# A nanobody against the SelB C-terminal domain-containing protein of Enterococcus hirae

Target sequence: MEALDATSAVFLTHEYVLSGKIYQQAIQQIQTYIKKNKKMTLADFRDMTNSSRKASMLILESIDKLGITKRVENYRILGKQEGD

Starting nanobody, numbered sequentially like the target: QVQLQESGGGLVQPGGSLRLSCAASGSTSNIYIMGWYRQAPGKQRELVAAINRRGDAIYADSVKGRFTISRDNAKNTVYLQMNSLKPEDTAVYYCTAYDRRLIEFYWGQGTQVTVSS

In silico complex, binder last:
Amino acid sequence: MEALDATSAVFLTHEYVLSGKIYQQAIQQIQTYIKKNKKMTLADFRDMTNSSRKASMLILESIDKLGITKRVENYRILGKQEGD
Amino acid sequence: QVQLQESGGGLVQPGGSLRLSCAASGSTSNIYIMGWYRQAPGKQRELVAAINRRGDAIYADSVKGRFTISRDNAKNTVYLQMNSLKPEDTAVYYCTAYDRRLIEFYWGQGTQVTVSS
């Protein structure tokens, strides 16, 4: 991970700014967590990242859209990678 | 090890268009996400757009409707079509790629885009 990641931002909406480092770290942490634990709840993610509920939901919705995760009711699993 | 090579930056007038490209080379078989971040002088580096292997994309609100991300999986290349450019889009644009197997992100060296009348 480049040292410059600490200064990155992710704008999930035009009024919500998130560090790009946090976004990339979230993707890495989620994939590692679900590989080990099979599923992840919103509460698990909030504990993992120490993030607010609003920020956590926006981050997870973005990561769902990229296919890293798939939401199943109140938890998430890893999304399937084509060609696996 | 993955190397990213950006191209297509330059100087353009407001309202103009540019197309950025970024080719990935090296151990590319597990690159799942490719994308673009940008950093304007005095500002934080921000996500512009990202796209997965299936073509599902996300965009920053500030570029929705003006920028389109796409990729050619066979060439391991991501593109950013930038239309209706504004001075606020002036920044260094960085390519990024995510290897899902290694759980690693890679970065390019950046390409300058300057929108100025």

The structures described here, and every outcome drawn from them, were computed rather than measured.

## The CDR3 rim and the CDR2 face

Trial 1 combined N30T in CDR1 with I103Y in CDR3, and predicted affinity stayed about level. The binder's Asn30 had only grazed the target's Gln81, and threonine found no lasting partner. Ile103 had rested against the target's Gln28 and Gln31, with a hydrogen bond from its backbone to Gln28. Tyrosine kept that bond and lay against Gln31 and Thr32, while the binder's Tyr94 picked up a contact with the target's Met1. A bond made by the backbone can survive a change of side chain, which may explain the tolerance. Neither mutation was kept.

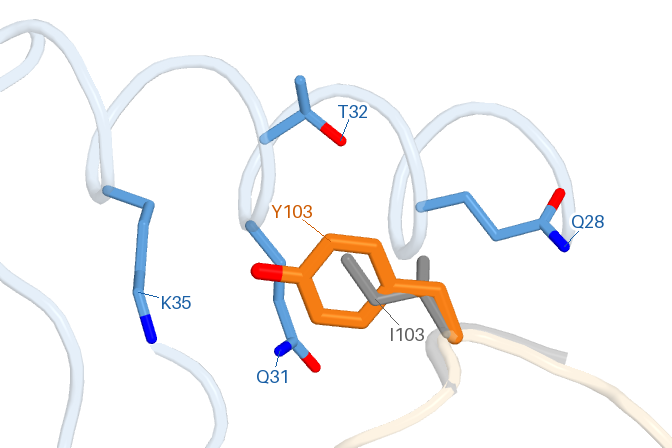
I103Y beside the target's Gln28, Gln31 and Thr32, with the old side chain in gray, the new one in orange and target residues in blue. Dashes in these pictures mark polar contacts in a single prediction; only those that persist from model to model count as bonds in the text.

In trial 2, I58D in CDR2 was strongly disfavored by the calculation. Ile58 had leaned on the target's Lys65 and Leu66, whereas the aspartate variant could not be placed reliably on the target. A nearby lysine might seem to invite an acid, but aspartate is costly to strip of water and makes a poor partner for leucine. The loss of nonpolar surface probably outweighed any attraction between charges.

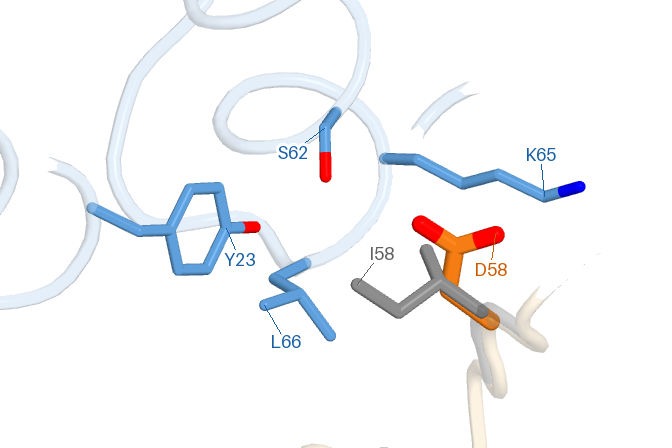
I58D laid onto the earlier design's pose, near the target's Tyr23, Ser62, Lys65 and Leu66.

Trial 3 made N52R, also in CDR2, and predicted affinity fell sharply. Asn52 had touched the target's Leu66 and hydrogen-bonded to its backbone. With arginine, the model gave no dependable binding arrangement. A long, charged side chain may simply not fit where the loop comes this close to the target.

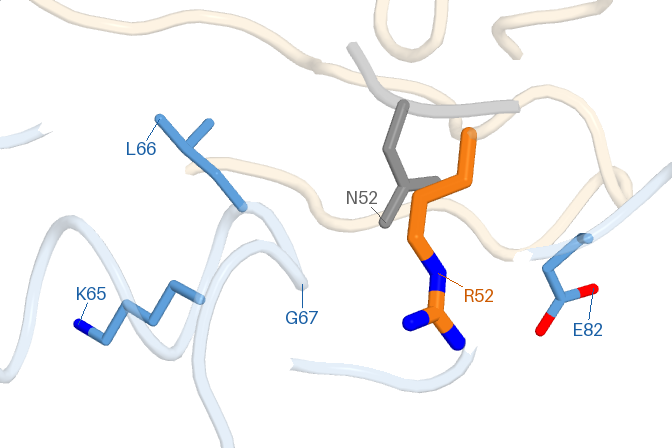
N52R with the target's Lys65, Leu66, Gly67 and Glu82.

## Around the target's Ile27 and Leu66

Y98F, the CDR3 mutation of trial 4, brought a large drop in predicted affinity. The binder's Tyr98 had lain against the target's Ile27, Gln31 and Ile68 and formed a hydrogen bond with Gln31. The phenylalanine variant had no well-defined position on the target. Since the two side chains differ only by a hydroxyl, that group and its bond to Gln31 were likely important.

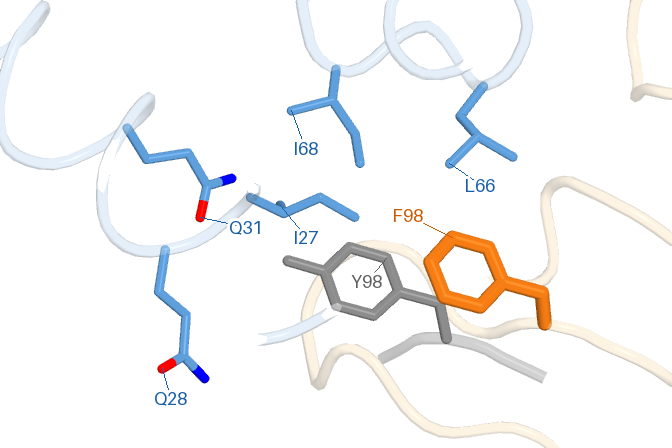
Y98F among the target's Ile27, Gln28, Gln31, Leu66 and Ile68.

Trial 5 tested F105L, further along CDR3, which the calculation disfavored by a wide margin. Phe105 had covered the target's Gln24, Ile27 and Gln28, neighbors on one face of a helix. With leucine, the placement of the nanobody became uncertain. Leucine is hydrophobic too, but it is smaller and lacks the flat face that a ring can lay over isoleucine and the stems of glutamines.

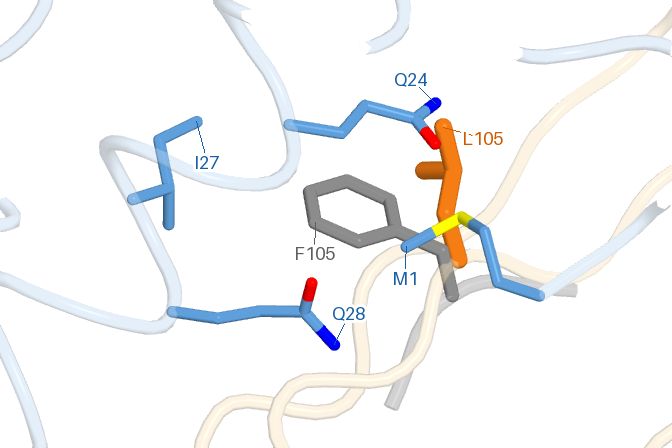
F105L superimposed on the earlier design's pose, with the target's Gln24, Ile27 and Gln28.

Predicted affinity also fell steeply with A50S in trial 6. The methyl group of Ala50, in CDR2, had touched the target's Leu66, and the serine variant yielded no trustworthy model of the complex. A hydroxyl beside leucine could be left without a hydrogen-bond partner, although so small a contact does not fully explain so large an effect.

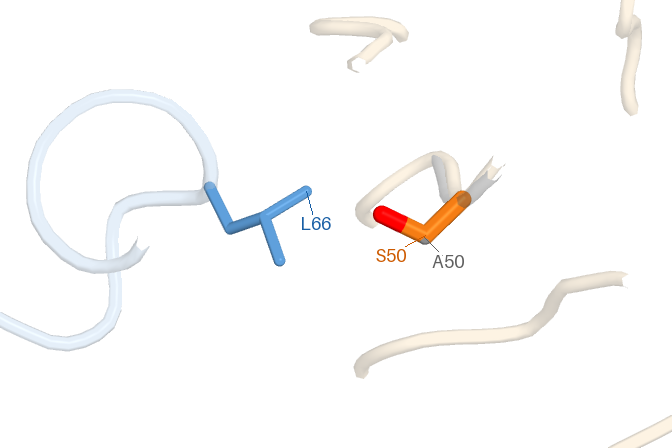
A50S laid onto the earlier design's pose, next to the target's Leu66.

Trial 7 introduced F105M, and the calculation strongly disfavored it. In place of the ring's contacts with the target's Gln24, Ile27 and Gln28, no reliable interface emerged. Methionine is longer and more adaptable than leucine, so its similar result suggested that nonpolar character and reach could not replace a broad, rigid ring.

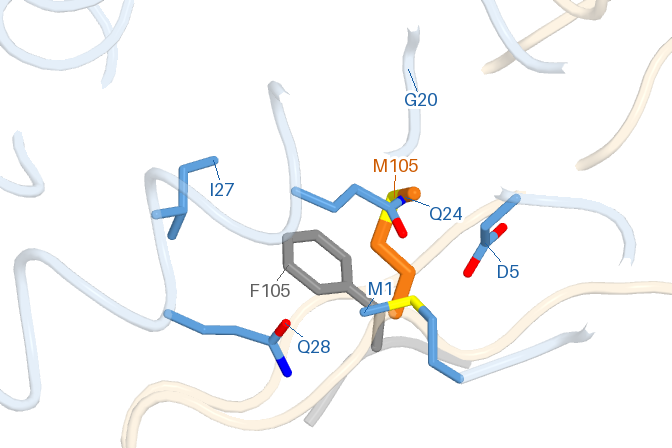
F105M overlaid on the earlier design's pose, near the target's Gly20, Gln24, Ile27 and Gln28.

With F105R in trial 8, predicted affinity again dropped a long way. The model could not settle the variant against the helix that Phe105 had covered. Arginine has a flat end and can hydrogen-bond to glutamine, but it would also bring a charge close to the target's Ile27. Taken together, the replacements at this position pointed to a need for phenylalanine's shape. The starting nanobody remained the best design so far.

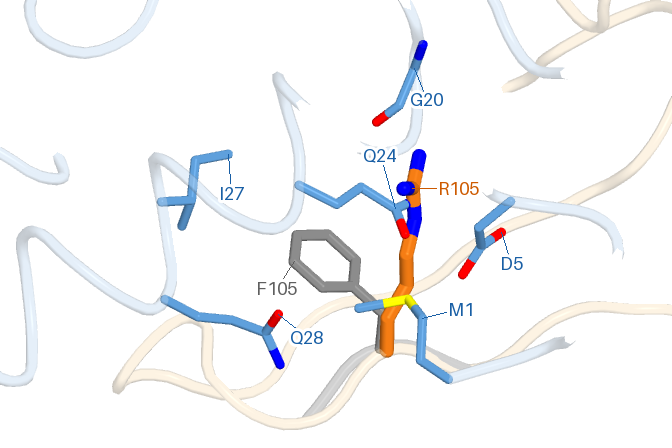
F105R placed on the earlier design's pose, with the target's Gln24, Ile27 and Gln28.

## From the target's C-terminal tail to its helices

Trial 9 made R100Y in CDR3, and predicted affinity rose. Arg100 had hydrogen-bonded to the backbone of the target's Ile68 and Gly79 and rested against Gln81. Tyrosine gave up those bonds, stayed against Gln81 and bonded to the backbone of Glu82 instead. The bond from the binder's own backbone to the target's Gln31 was preserved. A stiffer side chain with a polar tip may suit this tail because it offers both surface and a hydrogen bond, with less flexibility to lose on binding. The R100Y variant became the best design so far.

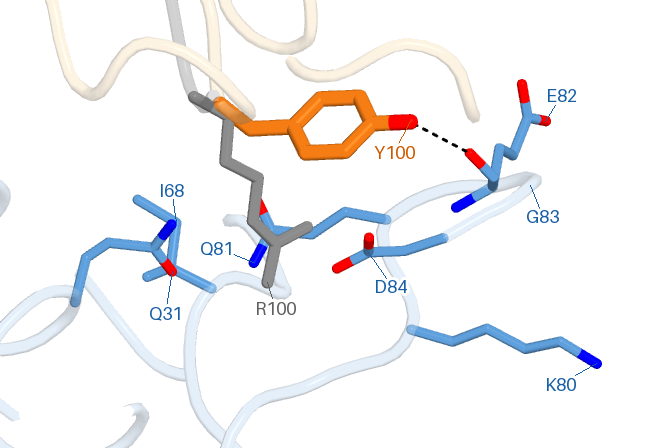
R100Y with the target's Gln31, Ile68, Gln81 and Glu82.

In trial 10, A50L and Y98W were made together and were disfavored by the calculation. Leu50 reached the target's Tyr23 as well as Leu66. Trp98 spread over the target's Ile27, Gln31, Ile68 and Gln81, but lacked the hydrogen bond to Gln31 that tyrosine had made. Elsewhere, the binder's Ala60 met the target's Leu18, while Tyr32 lost the target's Ile68, Tyr37 lost Gly20 and Trp107 lost its hydrogen bond to Gln24. The larger side chains may have displaced their neighbors, though the decline could not be assigned to either mutation alone. Both were dropped.

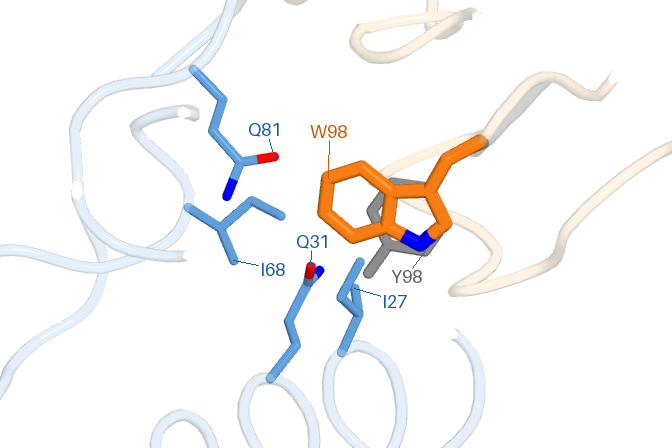
Y98W against the target's Ile27, Gln31, Ile68 and Gln81.

Predicted affinity fell with I58M in trial 11. In the best design so far, Ile58 sat among the target's Tyr23, Ser62, Lys65 and Leu66, and methionine kept all of these except Lys65. Staying nonpolar was less damaging than introducing aspartate had been, but a flexible chain probably filled the site less snugly than branched isoleucine.

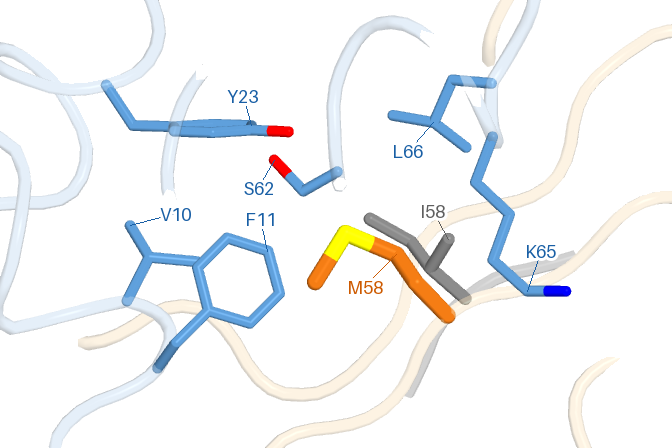
I58M with the target's Tyr23, Ser62, Lys65 and Leu66.

Trial 12 applied Y98F to the design carrying Tyr100, and the calculation once more disfavored it heavily. Tyr98 had been touching the target's Ile27 and hydrogen-bonding to Gln31, and without its hydroxyl no credible complex was obtained. The gain at position 100 had evidently not made that group dispensable.

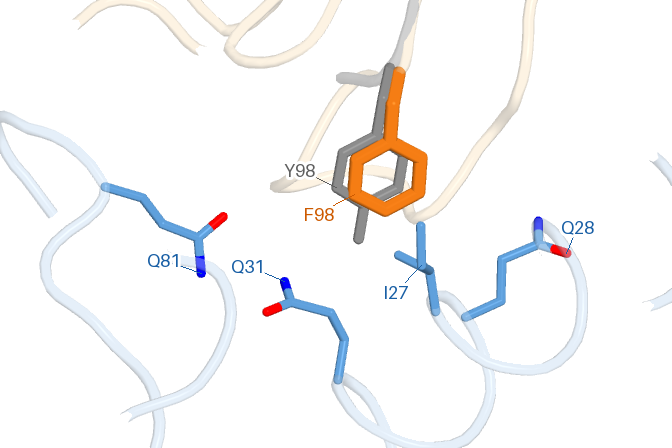
Y98F laid onto the earlier design's pose, beside the target's Ile27, Gln28, Gln31 and Gln81.

## CDR1 and the neighboring CDR2 turn

I33L, in CDR1, was favored by the calculation in trial 13. Leucine touched the same target residues as isoleucine had, Leu66 and Ile68. Elsewhere, the binder's Arg53 gained a hydrogen bond to the backbone of the target's Gln81, and Tyr100 lost its backbone bond to Gln31. Moving the side chain's branch one carbon outward may have improved the fit to this hydrophobic pair, but the contacts alone did not explain the gain. I33L joined R100Y in the best design so far.

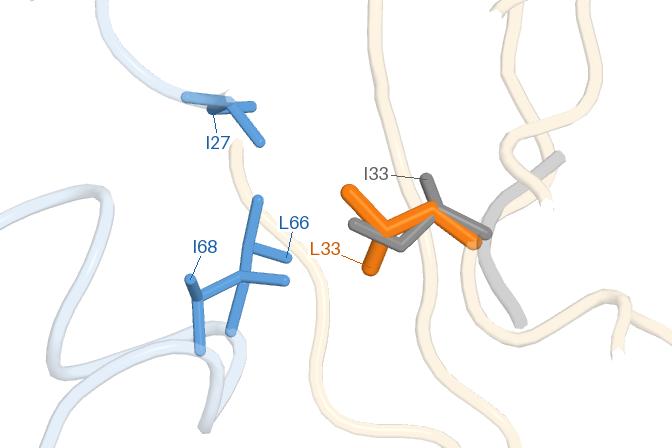
I33L near the target's Ile27, Leu66 and Ile68.

Trial 14 paired Y32S with L33M and left predicted affinity essentially unchanged. The binder's Tyr32 had hydrogen-bonded to the backbone of the target's Leu66 and lain against Gly67, Ile68 and Gln81, whereas serine only brushed Gln81. Met33 kept the target's Leu66 and exchanged Ile68 for Ile27.

Other parts of the binder shifted too. Ala50 left the target's Leu66, and the hydrogen bonds from Arg53 to Gln81 and from Trp107 to Gln24 disappeared. Meanwhile, the binder's Asp56 met the target's Lys65, Ala57 paired backbones with Val10, and Ile58 also touched Val10. These gains may have offset the losses, and neither mutation was carried forward.

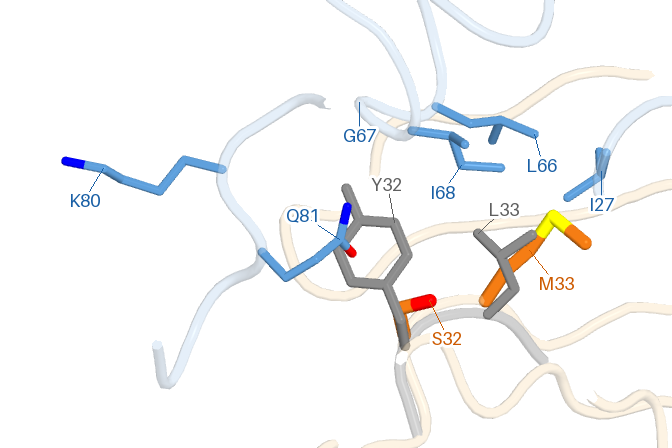
Y32S and L33M with the target's Ile27, Leu66, Gly67, Ile68 and Gln81.

R54G, in trial 15, made no appreciable difference to predicted affinity. Arg54 in CDR2 had only skimmed the target's Gly67 and Lys80, and glycine made no persistent contact. That a whole charged side chain could go with so little effect suggested it contributed little. The best design so far kept its arginine.

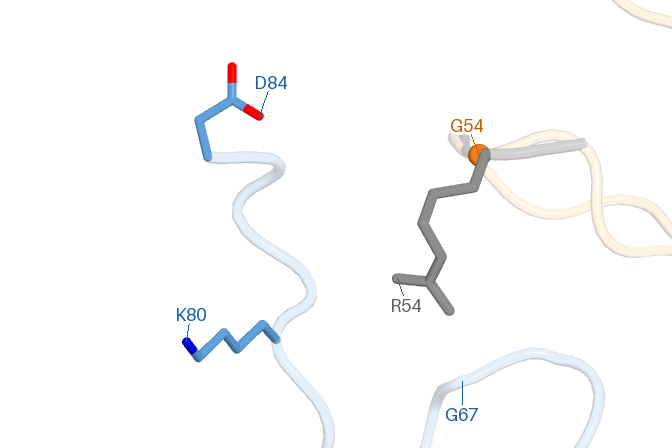
R54G near the target's Gly67, Lys80 and Asp84.

## CDR2 and the base of CDR3

Trial 16 made I58Y, and predicted affinity fell markedly. Tyrosine retained isoleucine's contacts with the target's Ser62 and Leu66 and reached Leu18, but lost Tyr23 and Lys65. The binder's Tyr37 also came away from the target's Gln24. The ring was probably too bulky to sit where isoleucine had. Along with the aspartate and methionine results, this suggested a site that selected for shape as well as hydrophobicity.

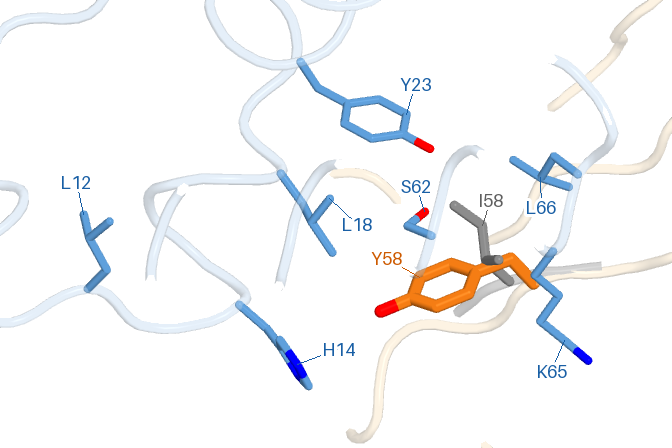
I58Y among the target's Leu18, Tyr23, Ser62, Lys65 and Leu66.

The calculation strongly disfavored Y98A in trial 17. Tyr98 had touched the target's Ile27 and Ile68 and bonded to Gln31, and the alanine variant could not be positioned with any certainty. Alanine removed both ring and hydroxyl. Every replacement tried here had lacked that hydroxyl, consistent with a central role for the bond to Gln31.

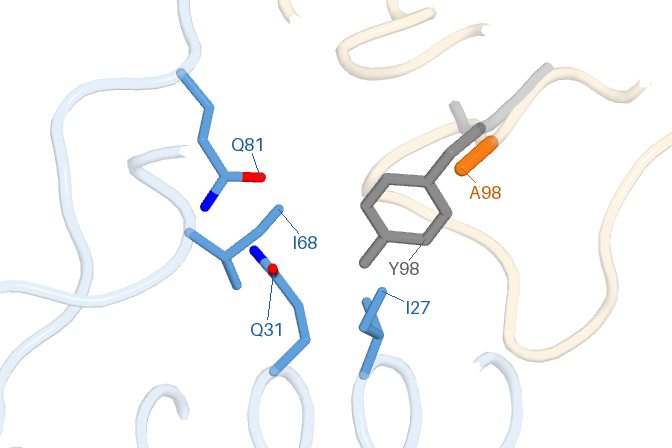
Y98A superimposed on the earlier design's pose, with the target's Ile27, Gln31, Ile68 and Gln81.

In trial 18, N52S in CDR2 came with E104Q in CDR3, and predicted affinity rose. Ser52 stayed against the target's Leu66 but lacked asparagine's hydrogen bond to its backbone. Gln104, like the glutamate before it, made only glancing contact with the target's Gln28. The binder's Asp56 gained the target's Lys65, Ala57 paired backbones with Val10, and Tyr59 reached Ala9, while Ala50 lost Leu66 and Ile58 lost Lys65.

A smaller residue at 52 may have let CDR2 settle along the target's strand, which would fit the poor result with arginine. Removing the charge at 104 could also have helped, and the two effects could not be separated. Both mutations entered the best design so far.

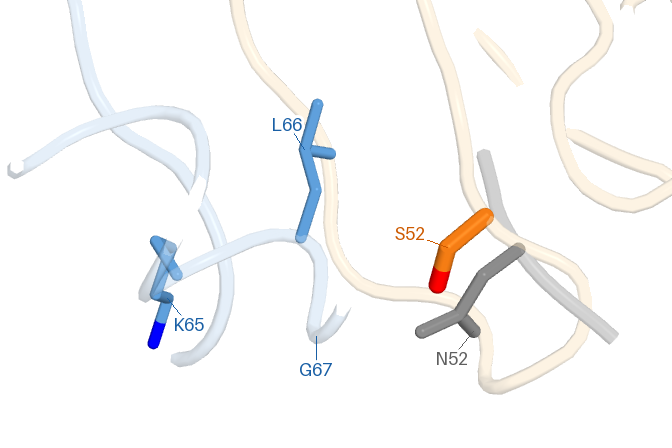
N52S beside the target's Lys65, Leu66 and Gly67.

Trial 19 combined S52P with T96V, at the base of CDR3, and predicted affinity dropped steeply. Ser52 had rested on the target's Leu66, and Thr96 had lain just within reach of Gln24. The variant gave no reliable arrangement with the target. Proline could have distorted the CDR2 backbone, or valine could have removed a useful hydroxyl, but neither change was tested alone and neither was kept.

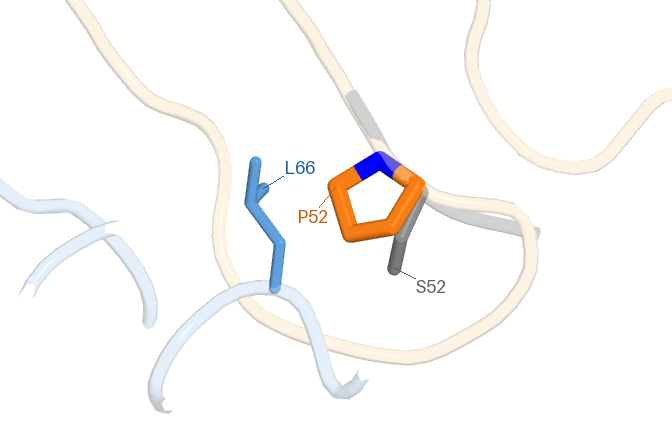
S52P laid onto the earlier design's pose, next to the target's Leu66.

## The whole interface

The best design overall came from trial 18 and carried I33L, N52S, R100Y and E104Q. Its predicted affinity was far above that of the starting nanobody, and its interface was modelled with confidence.

Final sequence: QVQLQESGGGLVQPGGSLRLSCAASGSTSNIYLMGWYRQAPGKQRELVAAISRRGDAIYADSVKGRFTISRDNAKNTVYLQMNSLKPEDTAVYYCTAYDYRLIQFYWGQGTQVTVSS

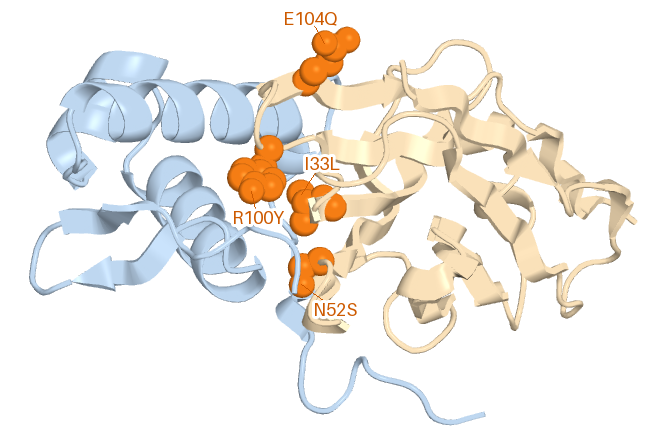
The final complex, with the target in pale blue, the binder in pale orange and the side chains that differ from the start as orange spheres.

In this model, the backbone of the binder's Ala57, Tyr59 and Asp61 paired with the target's strand at Val10 and Leu12. Framework residues Arg45 and Leu47 made backbone bonds to the target's Gly20 and Leu18, respectively. Both had paired with the target nearer its N terminus in the starting model, so their placement deserved some caution. Arg45 also lay near the like charge of the target's Lys21.

## What this target wants from a binder

The predictions favored aromatic side chains against the target's helix from Gln24 to Gln31: tyrosine at binder position 98, with its hydroxyl available to Gln31, and phenylalanine at 105. Around the target's Tyr23, Leu66 and Ile68, they favored nonpolar side chains of modest size, with leucine at binder position 33, isoleucine at 58 and alanine at 50. A small residue suited position 52, although serine was favored only in company with Gln104. Toward the target's Gln81 and Glu82, tyrosine at 100 was preferred to arginine. Binder positions 30, 54 and 103 appeared more forgiving.

The changes to avoid, by these calculations, were removing the hydroxyl at 98 or the ring at 105, adding a hydroxyl at 50, placing arginine at 52, and putting a charged, flexible or bulky side chain at 58. The paired mutations A50L with Y98W and S52P with T96V were also disfavored. Overall, predicted affinity depended more on close fit and well-placed polar groups than on larger side chains.